Substitutions in an antibody Fv against an Asgard thioredoxin-like protein

The target, a thioredoxin-like fold domain-containing protein from the Asgard group: MTDENGEETEAEDDSEKVEIILFKSDTCAFCPRAEEVLRQTIEDFDPGMFKITTYNVSEDPEKAEEFGVFALPTIIIGGMSVTGIPDPEMLLKMILGSKIGMRR

The starting Fv: VH: EVQLVESGGGLVQPGGSLRLSCAASGFKFNWFPMNWVRQAPGKGLEWVGEIKNKASGYTTHYAESVKGRFTISRDDSKNSLYLQMNSLKTEDTAVYYCARAFVVVSDFDEHVAIFDPWGQGTTVTVSS VL: DIVMTQTPLSLSVTPGQPASISCKSSQSLVASDGKSFLNWVLQKPGQSPQRLIYEASNRFSGVPDRFSGSGSGTDFTLKISRVEAEDVGVYYCMQGLTPVTFGQGTKLEIK

Here is the predicted structure of the unmutated complex.
Amino acid sequence: MTDENGEETEAEDDSEKVEIILFKSDTCAFCPRAEEVLRQTIEDFDPGMFKITTYNVSEDPEKAEEFGVFALPTIIIGGMSVTGIPDPEMLLKMILGSKIGMRR
Amino acid sequence: EVQLVESGGGLVQPGGSLRLSCAASGFKFNWFPMNWVRQAPGKGLEWVGEIKNKASGYTTHYAESVKGRFTISRDDSKNSLYLQMNSLKTEDTAVYYCARAFVVVSDFDEHVAIFDPWGQGTTVTVSS
Amino acid sequence: DIVMTQTPLSLSVTPGQPASISCKSSQSLVASDGKSFLNWVLQKPGQSPQRLIYEASNRFSGVPDRFSGSGSGTDFTLKISRVEAEDVGVYYCMQGLTPVTFGQGTKLEIK
């Protein structure tokens, strides 16, 4: 049973997943392709492995500043970034590098 | 609203020790490698060292001029970065800045840092 | 360590006139994707450093278009097409591979 405040149960599950953040905008021509490349890259992994968040900077420009984002699209995995339409192999390396760093 | 605030600077004698702190706010601290950069009076910028994020195993690297004397650490639960300075020399006199690294991944699997933001600095004076 | 060498170390410029700063690295900064990982940083008087240019030629948001970066490999240039009073300060080139290194700085003053 969740506490009436519900504050303790959500944070633990998210903190153990690989976080992926996508930044896009309403006018970004390359952003739809970047989303598709990301989706295709992660479909071979256990869906429960990831916490995926998308920010539209047209709606939430303060979030871009919080993460230091200066170009669109930007994908952030484990504190590492790629801008533009990503190479699937690079996304895979970022995902695997995040897990390897955690194991050291 | 992203901020870095250094503290702990002061006057210390050669051979002494001092611990600097950098308080971070407005961003997800545990995601970012953090760096120390210093500037001697009237001189240019000199990188001191880095500490990687949790995902990269918190590994540290130091400029040759401070290896064995300085130790960088972080406490992600407190959004804080630290610089422990031991065996201080007069040439360590400087303003010390902390900086957040935005890491760009290259096709060589190299991690290249861009510093943003920088703190406002804290002054360390090593003098007899 | 990658050595970064700036010239000149000091510039005195009449407002409205151009300025040009050279930076040379001791090793190539070009990645296999063709990007050069050279940044330019400005430190205005009494302030902490602030970012200007990334990947040799790209301005950060908020940087006036009178600033331009060029070059590849080991030879890089920062140009200011028309210097304004607010441009005074010390300009550093920087490379972000570990260990991070900076040029000596170029002090820009108004004449």
């Amino acid at each position: 049973m969740t506490d009436e405040n519900g504050e303790e149960t959500e944070a633990e599950d998210d903190s153990e997943k690989v976080e992926i953040i996508l930044f896009k905008s309403d006018t970004c021509a390359f952003c739809p392709r970047a989303e598709e490349v990301l989706r295709q890259t992660i479909e071979d992994f256990d869906p429960g492995m990831f916490k995926i968040t998308t920010y539209n900077v047209s709606e939430d420009p303060e979030k871009a500043e919080e993460f230091g984002v200066f170009a669109l699209p930007t994908i952030i995995i484990g504190g590492m970034s790629v801008t533009g339409i990503p190479d699937p192999e690079m996304l895979l390396k970022m995902i695997l590098g995040s897990k390897i760093g955690m194991r050291r | 609203e992203v901020q870095l605030v250094e503290s702990g600077g002061g006057l210390v004698q050669p051979g002494g020790s001092l611990r600097l702190s950098c308080a971070a706010s407005g961003f997800k601290f545990n995601w970012f490698p953090m760096n120390w950069v210093r500037q001697a009076p009237g001189k240019g910028l000199e990188w001191v060292g880095e500490i990687k994020n949790k995902a990269s195993g918190y590994t540290t690297h130091y400029a040759e001029s401070v290896k064995g004397r300085f130790t960088i650490s972080r406490d992600d639960s407190k959004n804080s970065l630290y610089l422990q300075m031991n065996s201080l020399k007069t040439e360590d006199t400087a303003v010390y800045y902390c900086a957040r690294a935005f890491v760009v991944v290259s096709d060589f699997d190299e991690h290249v840092a861009i510093f943003d933001p920088w703190g406002q600095g804290t002054t360390v004076t090593v003098s007899s | 360590d990658i050595v970064m060498t700036q010239t000149p170390l000091s510039l005195s410029v009449t407002p409205g006139q151009p300025a040009s700063i050279s930076c040379k690295s001791s090793q190539s900064l070009v990645a296999s994707d063709g990007k050069s990982f050279l940044n330019w940083v400005l430190q205005k008087p009494g302030q902490s450093p602030q970012r200007l240019i990334y990947e040799a030629s790209n301005r950060f948001s908020g940087v006036p278009d009178r600033f331009s970066g060029s070059g590849s490999g080991t030879d890089f240039t920062l140009k200011i097409s028309r210097v304004e009073a607010e441009d005074v300060g010390v300009y550093y080139c920087m490379q972000g591979l570990t260990p991070v290194t900076f040029g000596q700085g170029t002090k820009l003053e108004i004449k």

Numbering runs sequentially along each chain, and binder residues are marked VH or VL. All structures and binding changes here are computed by a model, not measured.

In the starting complex, CDR-H1 lies against target Glu19, Ile21, Glu66 and Phe67. In CDR-H3, VH Val103 and Val105 form backbone hydrogen bonds with Ser81 on a target strand, beside target Met80. Target Phe70, in a loop, meets side chains from both VH and VL. Each candidate is made from the current lead and compared with it, beginning with this Fv.

1. Q: VH Val104 in CDR-H3 only grazes target Ser81, and VL Ala31 in CDR-L1 has no consistent target contact. Should I expect VH V104T/VL A31Y to leave binding intact, or change it? A: Change it for the worse, the model predicts, so neither is kept. The candidate has no reliably modelled pose, so contacts cannot explain the loss, and either substitution could be responsible.

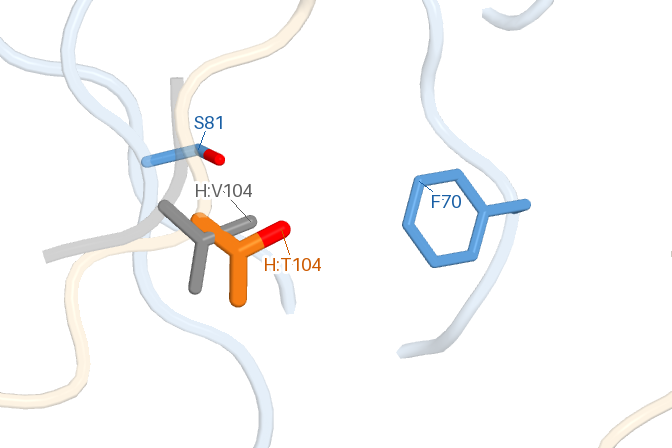
VH V104T is shown with the old side chain in gray, the new one in orange, and target Phe70 and Ser81 in blue. Here and below, any dashes link polar atoms that lie close in one sampled model; the description keeps to bonds found in a majority of the models.

2. Q: VL Lys35 in CDR-L1 brushes target Thr83. What does K35H do to binding? A: It weakens predicted binding and is dropped. Histidine is shorter than lysine and mostly uncharged, but the binder's placement is too uncertain to show why such a marginal contact position matters.

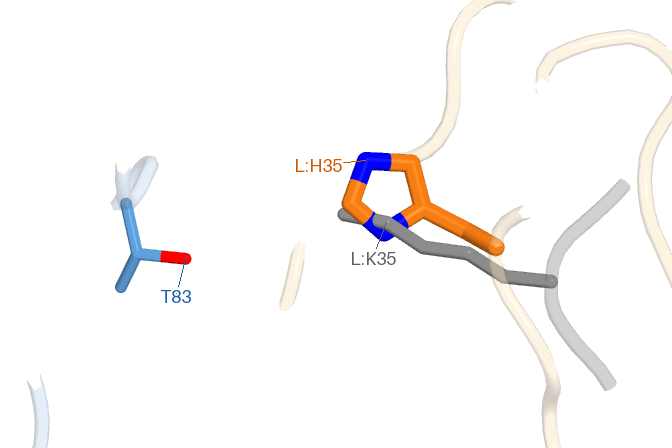
VL K35H is shown with target Thr83.

3. Q: VH Phe32 in CDR-H1 rests on target Phe67, while VH Phe102 in CDR-H3 lies against target Gly68, Phe70 and Ser81. Does F32W/F102Y improve binding? A: No, it makes predicted binding worse, and the current lead stands. No dependable pose emerges. Both side chains grow, so crowding is plausible, though their effects cannot be separated.

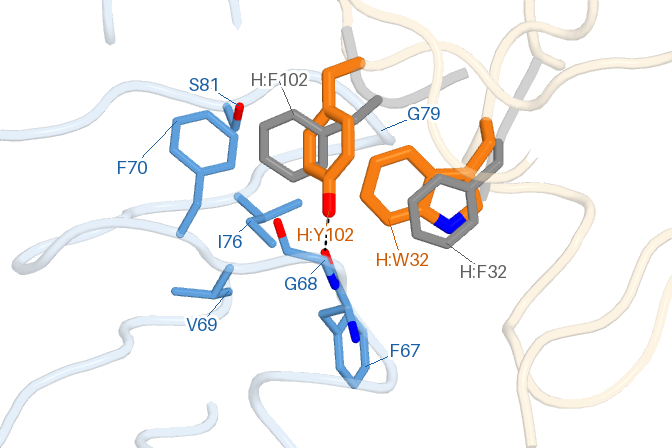
VH F32W/F102Y is shown with target residues including Phe67, Gly68, Phe70 and Ser81.

4. Q: VH Trp31 in CDR-H1 hydrogen-bonds to target Glu19 and packs against it and target Ile21, Phe67, Ile76 and Gly79. Is W31Y likely to make the binder stickier? A: No, it is predicted to be less sticky, and is set aside. Tyrosine has a smaller ring and places its hydrogen-bond donor differently, so it may fit this largely nonpolar patch poorly. Without a trustworthy pose, that remains a guess.

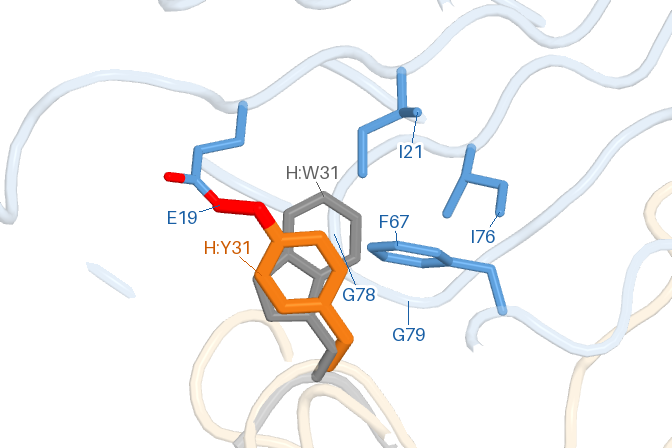
VH W31Y is shown with target Glu19, Ile21, Phe67, Ile76, Gly78 and Gly79.

5. Q: VH Phe102 still meets target Gly68, Phe70 and Ser81. Is the F102I variant a stronger or weaker binder than the current lead? A: Far stronger, by prediction, and it becomes the current lead. VH Ile102 retains only the contact with target Gly68, while VH Val104 now reaches target Phe70. A compact, branched side chain may let CDR-H3 settle better than an aromatic ring does, even though the residue itself touches less.

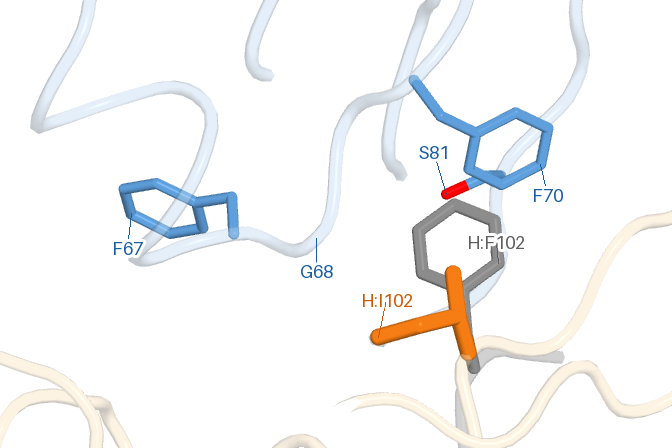
VH F102I is shown with target Phe67, Gly68, Phe70 and Ser81.

6. Q: In the current lead, VH Lys28 in CDR-H1 forms a salt bridge with target Glu19. Should I expect K28S to leave binding intact, or change it? A: Leave it about intact, according to the model, so the current lead stays. Serine loses the bridge and only skims target Glu66. The bridge probably contributes little overall, as is common when charged groups can interact with water instead.

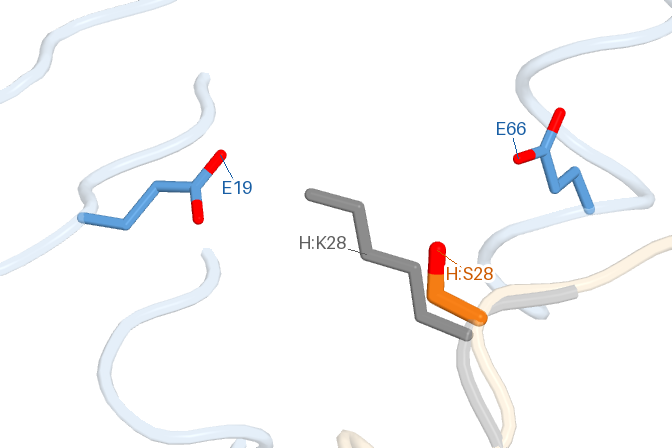
VH K28S is shown with target Glu19 and Glu66.

7. Q: VL Phe60 in CDR-L2 sits against target Phe70. What does F60L do to binding? A: Nothing notable; predicted binding holds steady, and the substitution is not kept. Leucine still touches target Phe70, which VH Ile102 and Ala113 now also reach, while VH His111 loses target Met80. Nonpolar contact seems sufficient here, with no need for an aromatic ring.

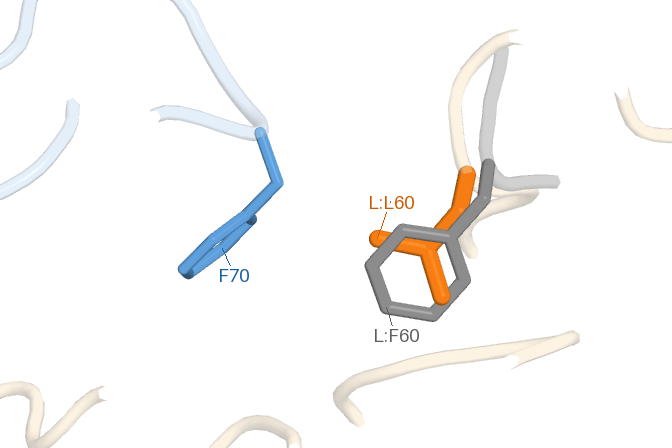
VL F60L is shown with target Phe70.

8. Q: VH Lys28 remains paired with target Glu19. Does K28P improve binding? A: Yes, predicted binding improves, and this candidate becomes the current lead. Proline gives up the salt bridge and nestles against Glu66 and Phe67 on a target helix. Since serine also removes the charge without benefit, the new packing is the likelier source of the gain.

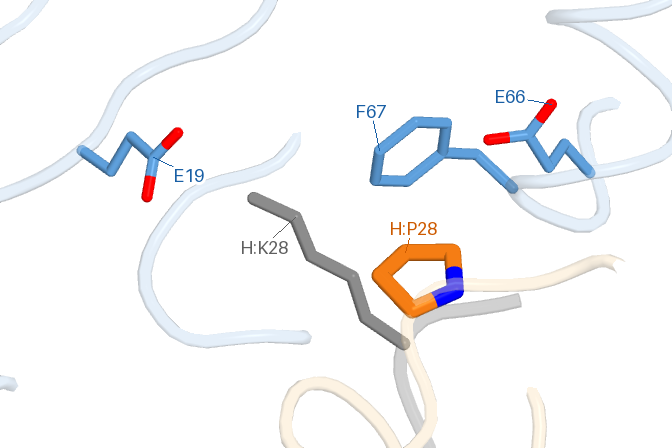
VH K28P is shown with target Glu19, Glu66 and Phe67.

9. Q: VH Trp31 covers target Glu19, Ile21, Phe67, Ile76 and Gly79, while VH Pro33, also in CDR-H1, makes no lasting target contact. Is W31L/P33W likely to make the binder stickier? A: Yes, it is expected to be stickier, and both substitutions enter the current lead. VH Leu31 keeps only target Glu19 and Phe67, VH Trp33 reaches target Met80, and framework VH Val2 gains target Glu66. Aromatic rings pack well against methionine, which may outweigh the reduced coverage at VH 31. Neither substitution is tested alone, so the credit belongs to the pair.

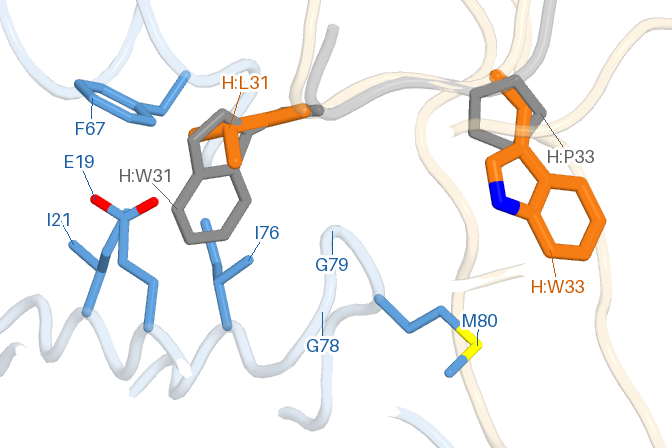
VH W31L/P33W is shown with target residues including Glu19, Ile21, Phe67 and Met80.

10. Q: VH Pro28 lies against target Glu66 and Phe67. Is the P28H variant a stronger or weaker binder than the current lead? A: Neither; it is computed to be about on par, and proline stays. Histidine keeps the contact with target Phe67. Elsewhere, VH Asp109 gains a salt bridge to target Lys93 as VH Phe108 leaves that residue, VH Val105 gains target Met94, and VH Val2 loses target Glu66. Reaching target Phe67 may matter more than proline's rigidity.

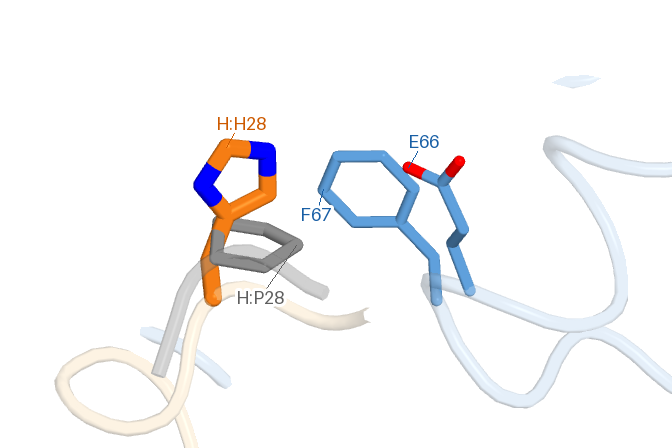
VH P28H is shown with target Glu66 and Phe67.

11. Q: In the current lead's CDR-H3, VH Ile102 touches target Gly68 and Phe70, and VH Phe108 lies along Lys93, Met94 and Gly97 of a target helix. Should I expect I102Q/F108G to leave binding intact, or change it? A: Change it for the worse, by prediction, so the pair is dropped. Glutamine keeps isoleucine's partners, but glycine leaves that helical patch and merely grazes target Met90. VH Val2, Val104 and His111 lose contacts, while VH Val105 and Ala113 gain some. The cost could come from a polar amide in a nonpolar spot, from lost packing and a looser loop, or from both.

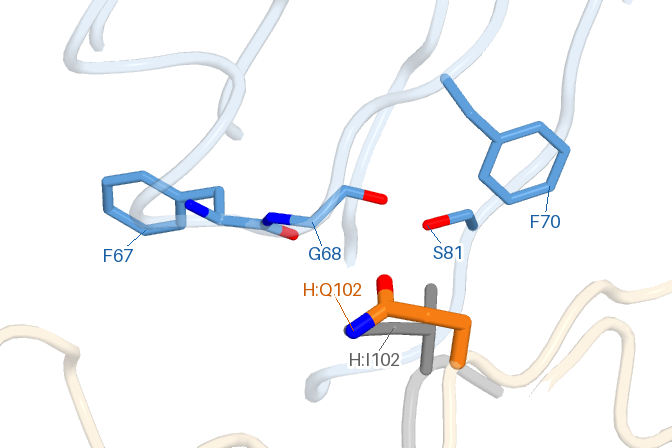
VH I102Q is shown with target Phe67, Gly68, Phe70 and Ser81.

12. Q: VH His111 in CDR-H3 rests on target Met80. What does H111F do to binding? A: Nothing notable; modelled binding holds steady, and histidine stays. Phenylalanine keeps target Met80 and adds target Met102, Arg103 and Arg104, while VH Val105 gains target Met94. The ring's new partners form the very end of the target chain, which may be too mobile to offer much grip.

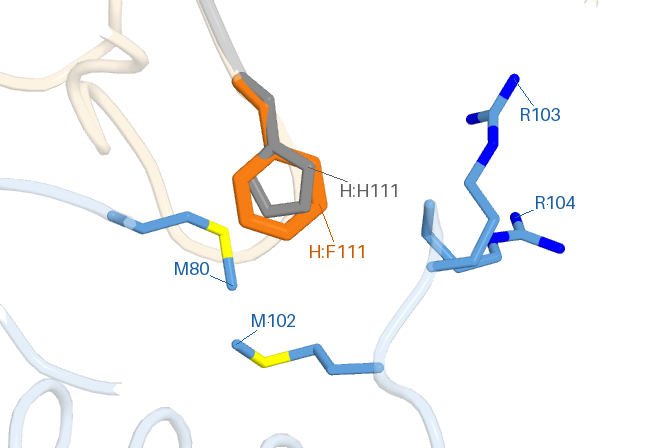
VH H111F is shown with target Met80, Met102, Arg103 and Arg104.

13. Q: VH Phe108 spans target Lys93, Met94 and Gly97. Does F108E improve binding? A: No, it is predicted to be roughly neutral and is not carried forward. Glutamate packs against target Lys93 alone and forms a salt bridge with it, while VH Val105 picks up target Met94. These interactions may compensate for losing the ring.

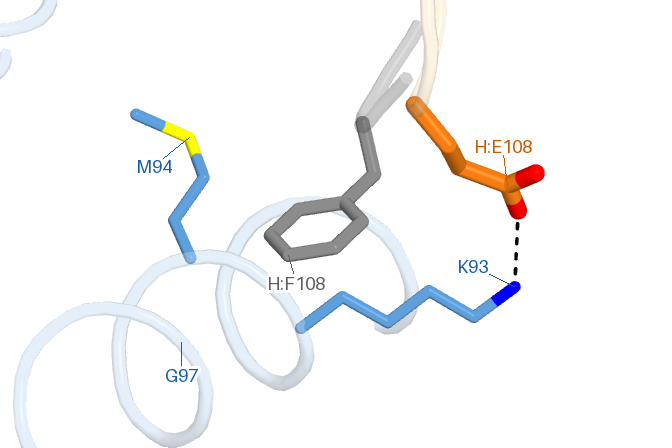
VH F108E is shown with target Lys93, Met94 and Gly97.

14. Q: VH Phe32 contacts target Phe67, while VH Val103 touches target Met80 and pairs its backbone with that of target Ser81. Is F32N/V103A likely to make the binder stickier? A: No, it is expected to be less sticky, and the current lead stands. Asparagine has no stable target contact, whereas alanine preserves both of valine's interactions. VH Val2 also loses target Glu66, and VH Val105 gains target Met94. Lost aromatic packing on target Phe67 is the likelier cause, although the smaller side chain at VH 103 may contribute.

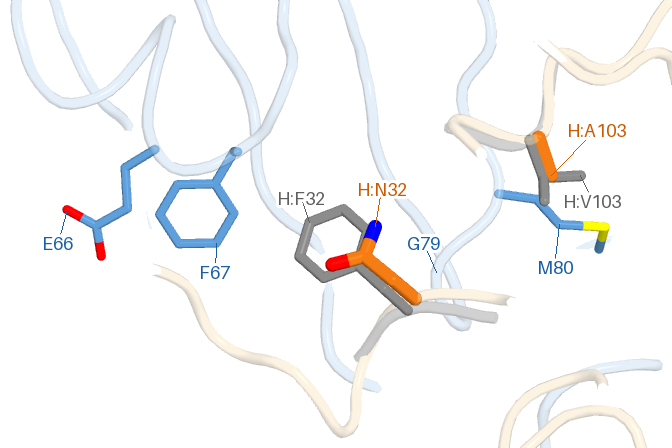
VH F32N/V103A is shown with target Glu66, Phe67, Gly79 and Met80.

The best design overall carries VH K28P/W31L/P33W/F102I with VL unchanged. It has a confidently modelled interface and is predicted to bind far better than the starting Fv.

Its sequence: VH: EVQLVESGGGLVQPGGSLRLSCAASGFPFNLFWMNWVRQAPGKGLEWVGEIKNKASGYTTHYAESVKGRFTISRDDSKNSLYLQMNSLKTEDTAVYYCARAIVVVSDFDEHVAIFDPWGQGTTVTVSS VL: DIVMTQTPLSLSVTPGQPASISCKSSQSLVASDGKSFLNWVLQKPGQSPQRLIYEASNRFSGVPDRFSGSGSGTDFTLKISRVEAEDVGVYYCMQGLTPVTFGQGTKLEIK

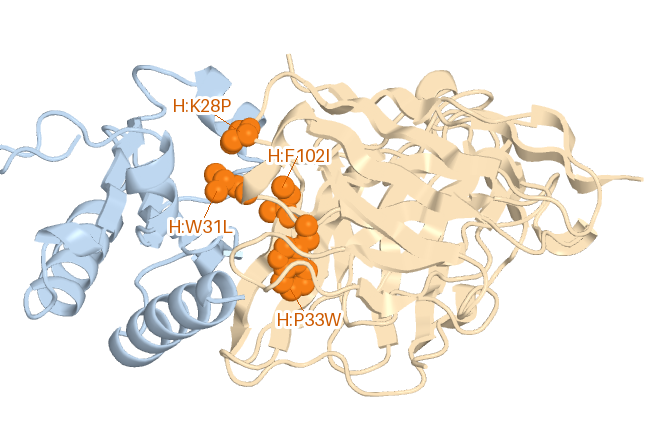
The whole final complex is shown with the target in pale blue, the binder in pale orange, and side chains that differ from the start as orange spheres.

Against this target, the predictions favor mostly nonpolar packing around target Phe67, Phe70 and Met80, with VH Val103 and Val105 bonded through their backbones to target Ser81. The clearest preference is for compact, aliphatic isoleucine over phenylalanine at VH 102. It surrounds target Phe70 together with VH Val104 and Ile114 and VL Tyr54 and Phe60, the last of which can also be leucine. In CDR-H1, the predictions favor proline or histidine at VH 28 and phenylalanine at VH 32, both reaching target Phe67, plus VH Leu31 paired with VH Trp33, which meets target Met80. At VH 108, either phenylalanine or glutamate serves to engage target Lys93.

The predictions argue against VH W31Y and VL K35H individually. They also disfavor VH V104T/VL A31Y and the VH pairs F32W/F102Y, I102Q/F108G and F32N/V103A, judged only as combinations. Neither a salt bridge to target Glu19 nor extra contact with the target's tail appears worth pursuing for its own sake.